The target is PxpA, a subunit of 5-oxoprolinase. Its binding site combines a helical surface with neighbouring loops, one of which pairs with strands of a 73-residue minibinder.

Target sequence: MTVEINCDMGEGYGLYKLANDEELMGFITAANVACGFHASDPVIMHKTVLLAQQYGVKVGAHPSYPDKQGFGRRFIELSCEELRSDLIYQIGALKGFLETLNMPLNHIKPHGALYGRAAVDEDTANVLCDVALKFKVPVYGMSGTVLERACRQHEVEFVAEFYADLDYGDKGQLIITREHHHIDPEQVREKMERVLHDGTVSSINGVVIPVTVQSICIHSDTPNAKEIGLAVSQTVNNYQHNKSVL

Starting binder: REITIPVKYDGEVTEFTVDYDDDITEKELKKEIEDLIKENPEYFGDDMKPFVKQYDGEFLVALQSSSGDFYLV

Predicted starting complex, target first:
Amino acid sequence: MTVEINCDMGEGYGLYKLANDEELMGFITAANVACGFHASDPVIMHKTVLLAQQYGVKVGAHPSYPDKQGFGRRFIELSCEELRSDLIYQIGALKGFLETLNMPLNHIKPHGALYGRAAVDEDTANVLCDVALKFKVPVYGMSGTVLERACRQHEVEFVAEFYADLDYGDKGQLIITREHHHIDPEQVREKMERVLHDGTVSSINGVVIPVTVQSICIHSDTPNAKEIGLAVSQTVNNYQHNKSVL
Amino acid sequence: REITIPVKYDGEVTEFTVDYDDDITEKELKKEIEDLIKENPEYFGDDMKPFVKQYDGEFLVALQSSSGDFYLV
């Protein structure tokens, strides 16, 4: 099984930049490119796809609710048909740039409030699955959610994400972390080696928690994101190399 | 029955527990968690929103901050 590394990309607007996308592009295999509703514009989207092409990074759509002011992080009540149209519009726009560059659309990963809503709301999850079927791409999301179940029911490929910067409680629950401090890259490496080889994480109290990991998510807003990206990239590459030799 | 919500604050993990009866509804459990959040702003802030959905006789509980961080608990 090939394990991917993903990161949100192209999340600027006009002259505004939120992150240095190029610094992380060398460590990832898949970019979630903002589609213009929470961030990005036609020029930034085009440049982001070109940058991904330069680095050989696969490109997926990162669609959201239509809330640029809120960066797609506020829930907007939409009918299923309104949401379907918004998703098709956003993904279609990105796909237009990809086609001019002979690049495939790799996946869909919802952004922000849409990510959270799809994880718990059947109607939202079903609309995402319907759209993914039309574009013939997998959906990225969190295992154990309504979205995962909806994908299985619709025979849509679901790619389970793992967040290396999060910790687990003894019952497998994620630990809420409001302040993101410098993360020790060696702790990330050790966690990733365990996850990749054993399919488990250790809880804060040493309890073994099974996890499904198909794509590792890296956040560009972590203070030492570059060090974390390197640690994750090296660990995944070593795992994939050792697996291909065996 | 209980739901345990771990929060890392000031370098330590504090576990908040919501106890509930077998007949609680999604709406009632969500309200209990909203009250827990409101009573503990130093741990949750003022922008954490809970989601509750019942599946297969169990509750799926998640929290999402206004910064978009999503926690399945």

All structures and binding effects described here are computed, not measured. Each mutant is compared with the template, the best design so far. Residues named from Arg73 upward belong to the target, and lower numbers to the binder.

## Mutant 1

Q: What does p.Val7Thr/p.Phe51His/p.Lys53Asn/p.Ala62Asn do?

A: It is expected to hurt greatly. In the template, Val7 rests on target Ile176 and Phe51 on Val120, while Lys53 and Ala62 only graze the target. Making hydrophobic contacts polar may be costly, but the mutant cannot be placed reliably, and no single substitution can be blamed.

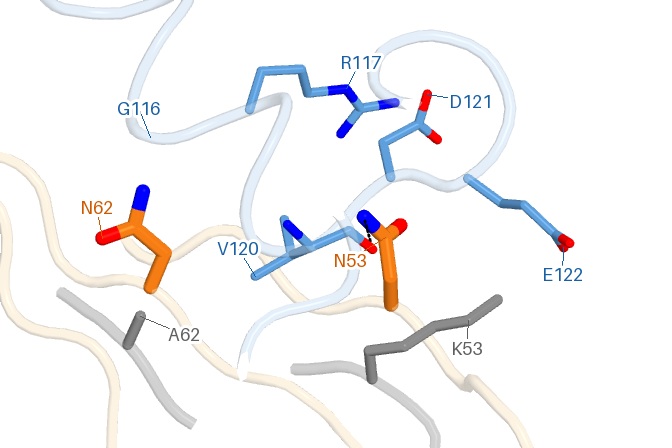
Binder p.Lys53Asn/p.Ala62Asn near target Val120 and Glu122, with old side chains gray, new ones orange and target residues blue. Each close-up shows one of several predicted models, with close polar atoms joined by dashes; the description keeps to bonds found in a majority of the models.

## Mutant 2

Q: How does p.Tyr71Arg fare?

A: It comes out behind in the prediction. Tyr71 lies against target Leu174, Ile175 and Ile176 and hydrogen-bonds to the Thr177 backbone. Arginine reaches Leu166 but loses Ile175 and that bond, and its charge probably suits this nonpolar patch poorly.

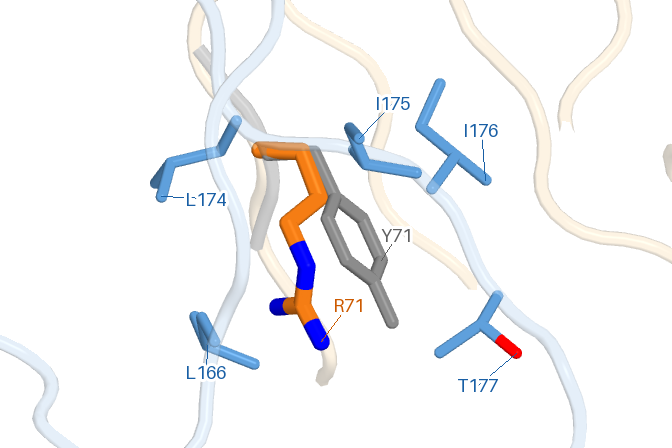
Binder p.Tyr71Arg beside target Leu166 and Leu174 to Thr177.

## Mutant 3

Q: What follows from p.Pro6Asp/p.Leu63Phe/p.Asp69Arg/p.Phe70Trp?

A: The set is expected to hurt. Arg69 gains salt bridges to target Asp165 and Asp221, Asp6 hydrogen-bonds to Gln173, and Phe63 stays on Ile176. Trp70 trades Ala119 and Met142 for Gly112 and Ala113. The new polar contacts may not repay the disturbed packing.

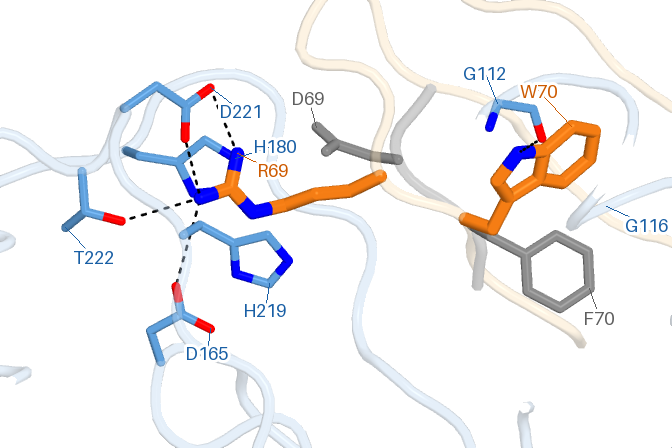
Binder p.Asp69Arg/p.Phe70Trp with target Gly112, Asp165 and Asp221.

## Mutant 4

Q: What is the effect of p.Tyr55Leu?

A: It is expected to help, and becomes the template. Leucine keeps tyrosine's contact with target Arg149, while binder Lys53 gains a salt bridge to Glu122. The smaller side chain may fit more easily here.

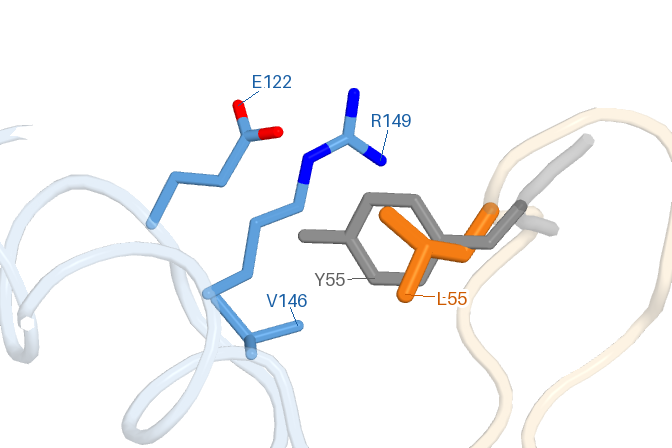
Binder p.Tyr55Leu near target Glu122, Val146 and Arg149.

## Mutant 5

Q: How does p.Tyr43Trp/p.Leu63Met/p.Tyr71Ala/p.Leu72Met compare?

A: The prediction puts it far behind. Trp43 gains a backbone hydrogen bond to target Arg178, Met63 stays on Ile176, and Met72 exchanges Gly144 for Ala119. Ala71 loses Leu174 and the Thr177 bond, and binder Pro6 loses its backbone pairing with Ile176. A loosened hold on this loop is a plausible cause.

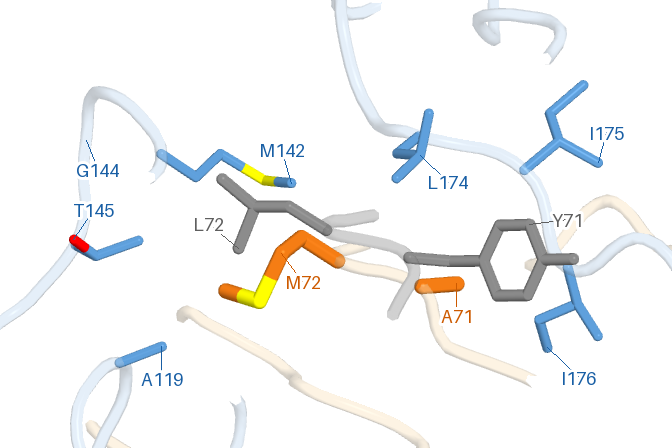
Binder p.Tyr71Ala/p.Leu72Met with target Met142, Leu174 and Ile176.

## Mutant 6

Q: What happens with p.Lys53Gly?

A: It comes out ahead in the prediction and is carried forward. The salt bridge to target Glu122 disappears, but binder Phe51 gains Ala113 and Gly116, and Lys8 pairs with Asp167. Glycine may let the strand settle against the target helix.

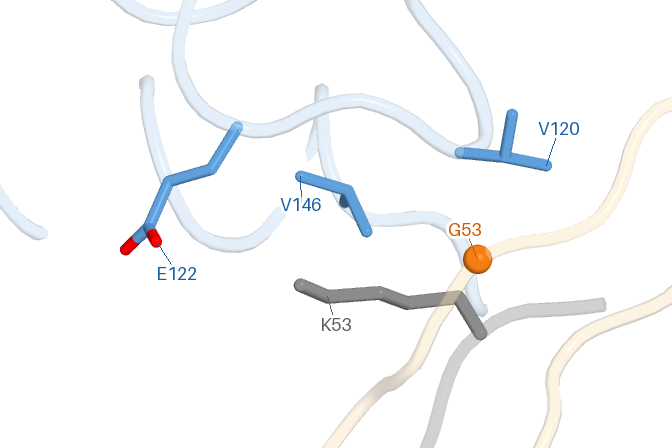
Binder p.Lys53Gly near target Val120 and Glu122.

## Mutant 7

Q: What does p.Leu60Trp do?

A: This substitution is expected to hurt. Leucine touches target Val120 and Thr145, and tryptophan adds Gly144, Val146 and Arg149. However, binder Asp56 loses its salt bridge to Arg149, and Glu26, while pairing with Arg117, approaches the like-charged Asp121. These costs may outweigh the added packing.

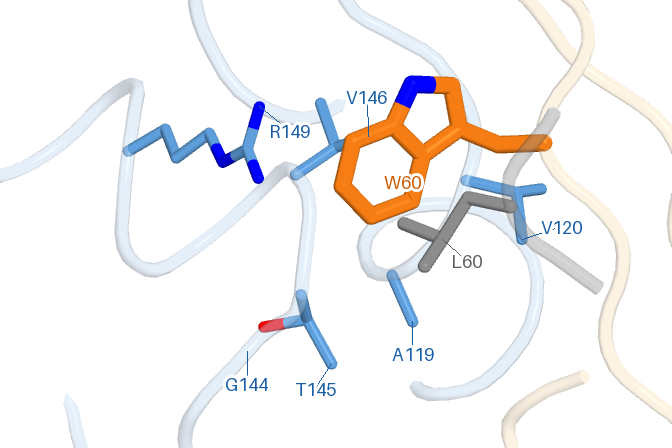
Binder p.Leu60Trp among target Val120, Thr145, Val146 and Arg149.

## Mutant 8

Q: How does p.Glu42Trp/p.Phe51Tyr/p.Ser67Gln/p.Gly68Gln fare?

A: It falls behind in the prediction. Positions 42 and 67 keep their backbone bonds, and Gln68 reaches target Thr177 and His180. Tyr51 gains Phe75 but leaves Gly116, Arg117 and Val120, so reduced helix contact may be responsible.

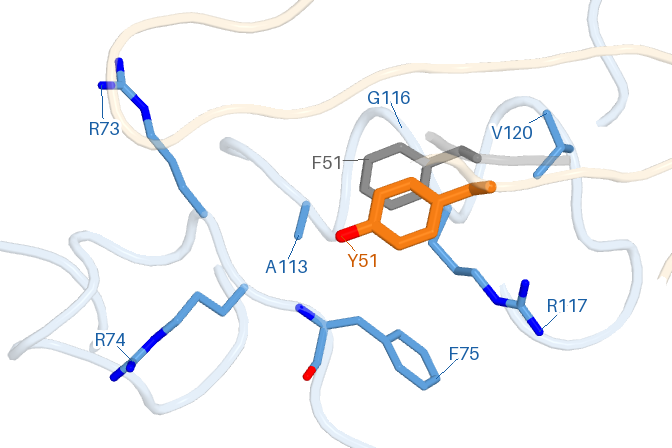
Binder p.Phe51Tyr with target Phe75, Ala113, Gly116 and Val120.

## Mutant 9

Q: What comes of p.Tyr9Phe/p.Phe51Met/p.Leu60Phe/p.Phe70Ile?

A: It comes out level in the prediction, so the template stays. Phe60 adds target Val146 and Arg149, Met51 loses Arg117 and Val120, and Ile70 loses Ala119. Position 9 makes no lasting contact either way. Gains and losses may cancel.

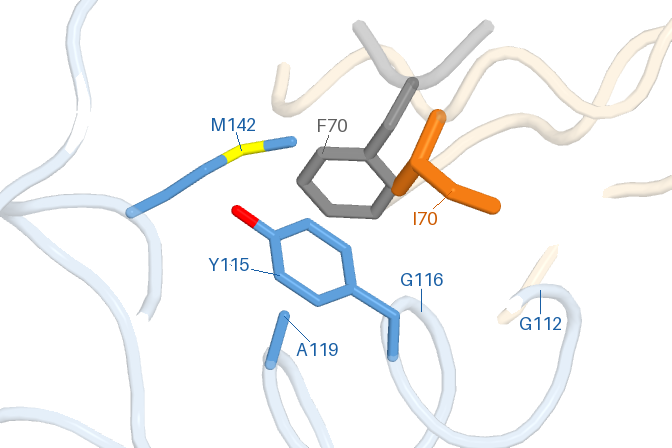
Binder p.Phe70Ile near target Tyr115, Ala119 and Met142.

## Mutant 10

Q: What about p.Phe70Ile alone?

A: Little change is expected, and it is not kept. Isoleucine holds target Tyr115 and Gly116 but gives up Ala119 and Met142, while binder Gln64 finds new hydrogen-bond partners. The aromatic ring seems dispensable.

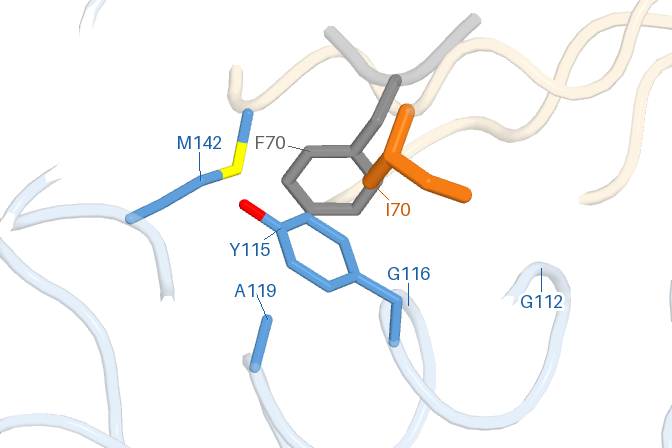
Binder p.Phe70Ile beside target Tyr115 and Gly116.

## Mutant 11

Q: How does p.Ile5Met/p.Pro6Leu/p.Leu60Trp/p.Leu72Ile compare?

A: The combination is expected to help, and all four substitutions enter the template. Met5 packs against target Ile176, which isoleucine only brushes. Leu6 keeps proline's contacts, and Trp60 again spreads toward Arg149. Ile72 keeps Thr145 but loses Met142 and the backbone bond to Leu174. Since p.Leu60Trp alone falls behind, its companions appear to matter, though their shares are unknown.

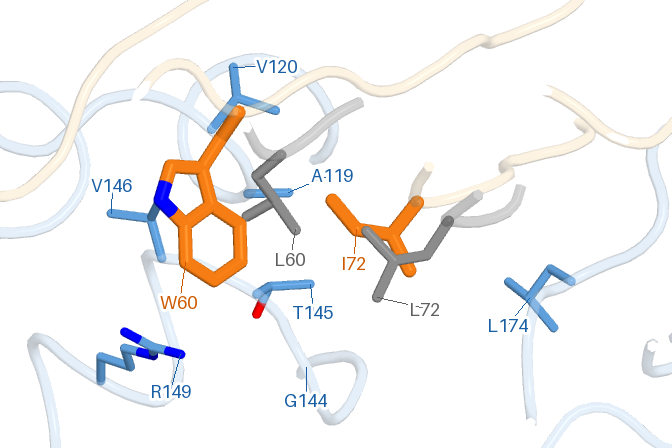
Binder p.Leu60Trp/p.Leu72Ile with target Val120, Thr145, Arg149 and Leu174.

## Mutant 12

Q: What happens with p.Lys8Ile/p.Gly45Tyr/p.Gly68Trp/p.Ile72Arg?

A: It comes out far behind in the prediction, with no dependable binding arrangement. Ile8 cannot keep lysine's salt bridge to target Asp167, Arg72 brings charge to the Thr145 contact, and large rings replace two glycines. Any of these could contribute.

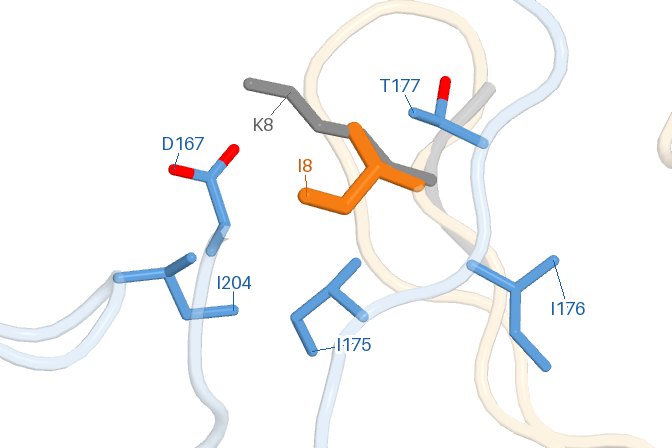
Binder p.Lys8Ile, overlaid on the template's pose, near target Asp167 and Ile176.

## Mutant 13

Q: What is the effect of p.Trp60Glu?

A: It is expected to hurt. Glutamate retains target Val120 and Val146 but loses Gly144, Thr145 and Arg149. Binder Asp56 regains its salt bridge to Arg149, apparently too little compensation for placing a charge against two valines.

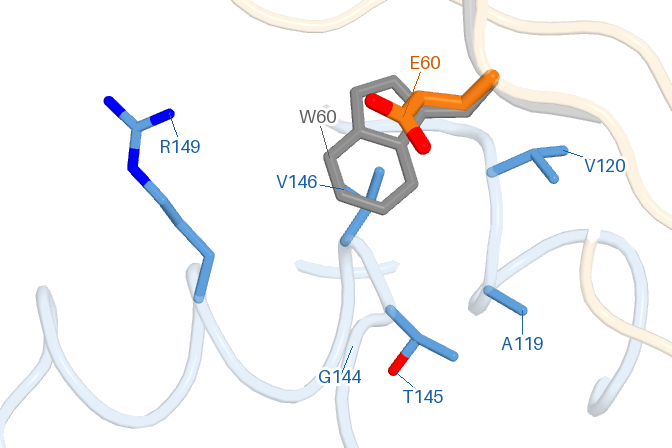
Binder p.Trp60Glu among target Val120, Thr145, Val146 and Arg149.

## Mutant 14

Q: What does p.Gln54Met do?

A: The prediction is about even, and the template stands. Gln54 bonds backbone to backbone with target Val120 and Glu122, and methionine keeps the Val120 bond. Contact through the backbone may explain why this swap matters little.

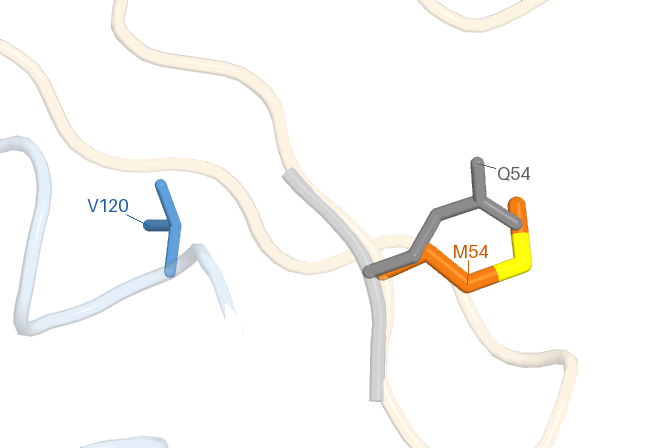
Binder p.Gln54Met beside target Val120.

## Mutant 15

Q: How does p.Val7Phe fare?

A: It comes out behind in the prediction. Phenylalanine keeps valine's contact with target Ile176 and adds Thr177 and Arg178. The contacts alone do not explain the setback.

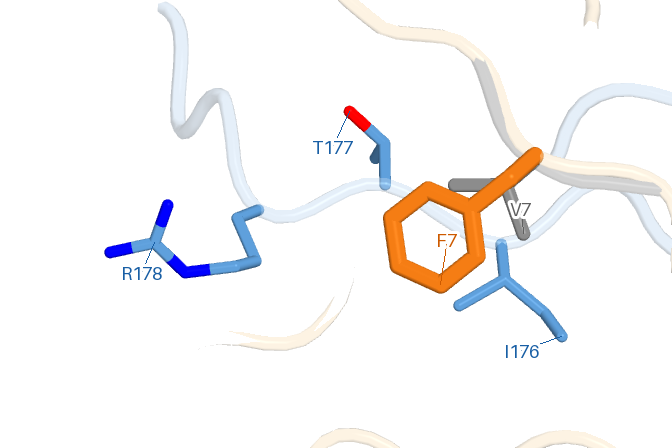
Binder p.Val7Phe with target Ile176, Thr177 and Arg178.

## The resulting design

Mutant 11 is the overall best, far ahead of the start in the prediction. It carries p.Ile5Met/p.Pro6Leu/p.Lys53Gly/p.Tyr55Leu/p.Leu60Trp/p.Leu72Ile.

Final binder: REITMLVKYDGEVTEFTVDYDDDITEKELKKEIEDLIKENPEYFGDDMKPFVGQLDGEFWVALQSSSGDFYIV

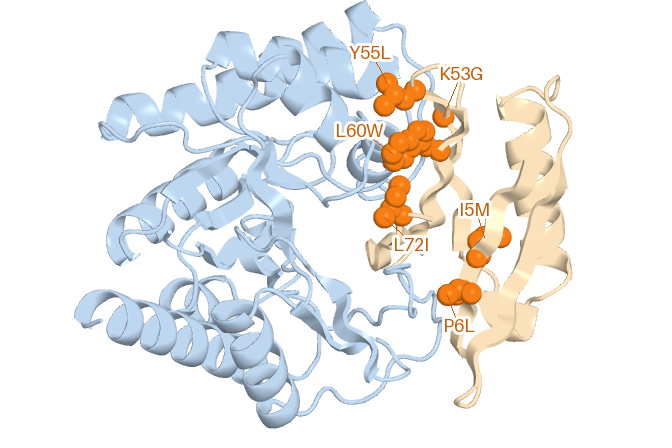
The final complex, with the target pale blue, the binder pale orange and side chains that differ from the start as orange spheres.

Along the target loop from Gln173 to Thr177, the predictions favor backbone pairing through binder positions 6 and 8, with Met5, Val7, Leu63 and Tyr71 packed around Ile176. Tyr71 also supplies a hydrogen bond, and Lys8 a salt bridge to Asp167.

On the helical surface, they favor hydrophobic side chains: Phe51, Leu55, and phenylalanine or isoleucine at 70, with glycine at 53. Position 60 does better nonpolar, although tryptophan comes out ahead only alongside Met5, Leu6 and Ile72.

The predictions discourage arginine at 71, glutamate at 60 and phenylalanine at 7. Less certainly, since the evidence comes from combined substitutions, they also discourage shrinking Tyr71 or making hydrophobic contacts polar. Extra contacts or salt bridges alone do not ensure better predicted binding.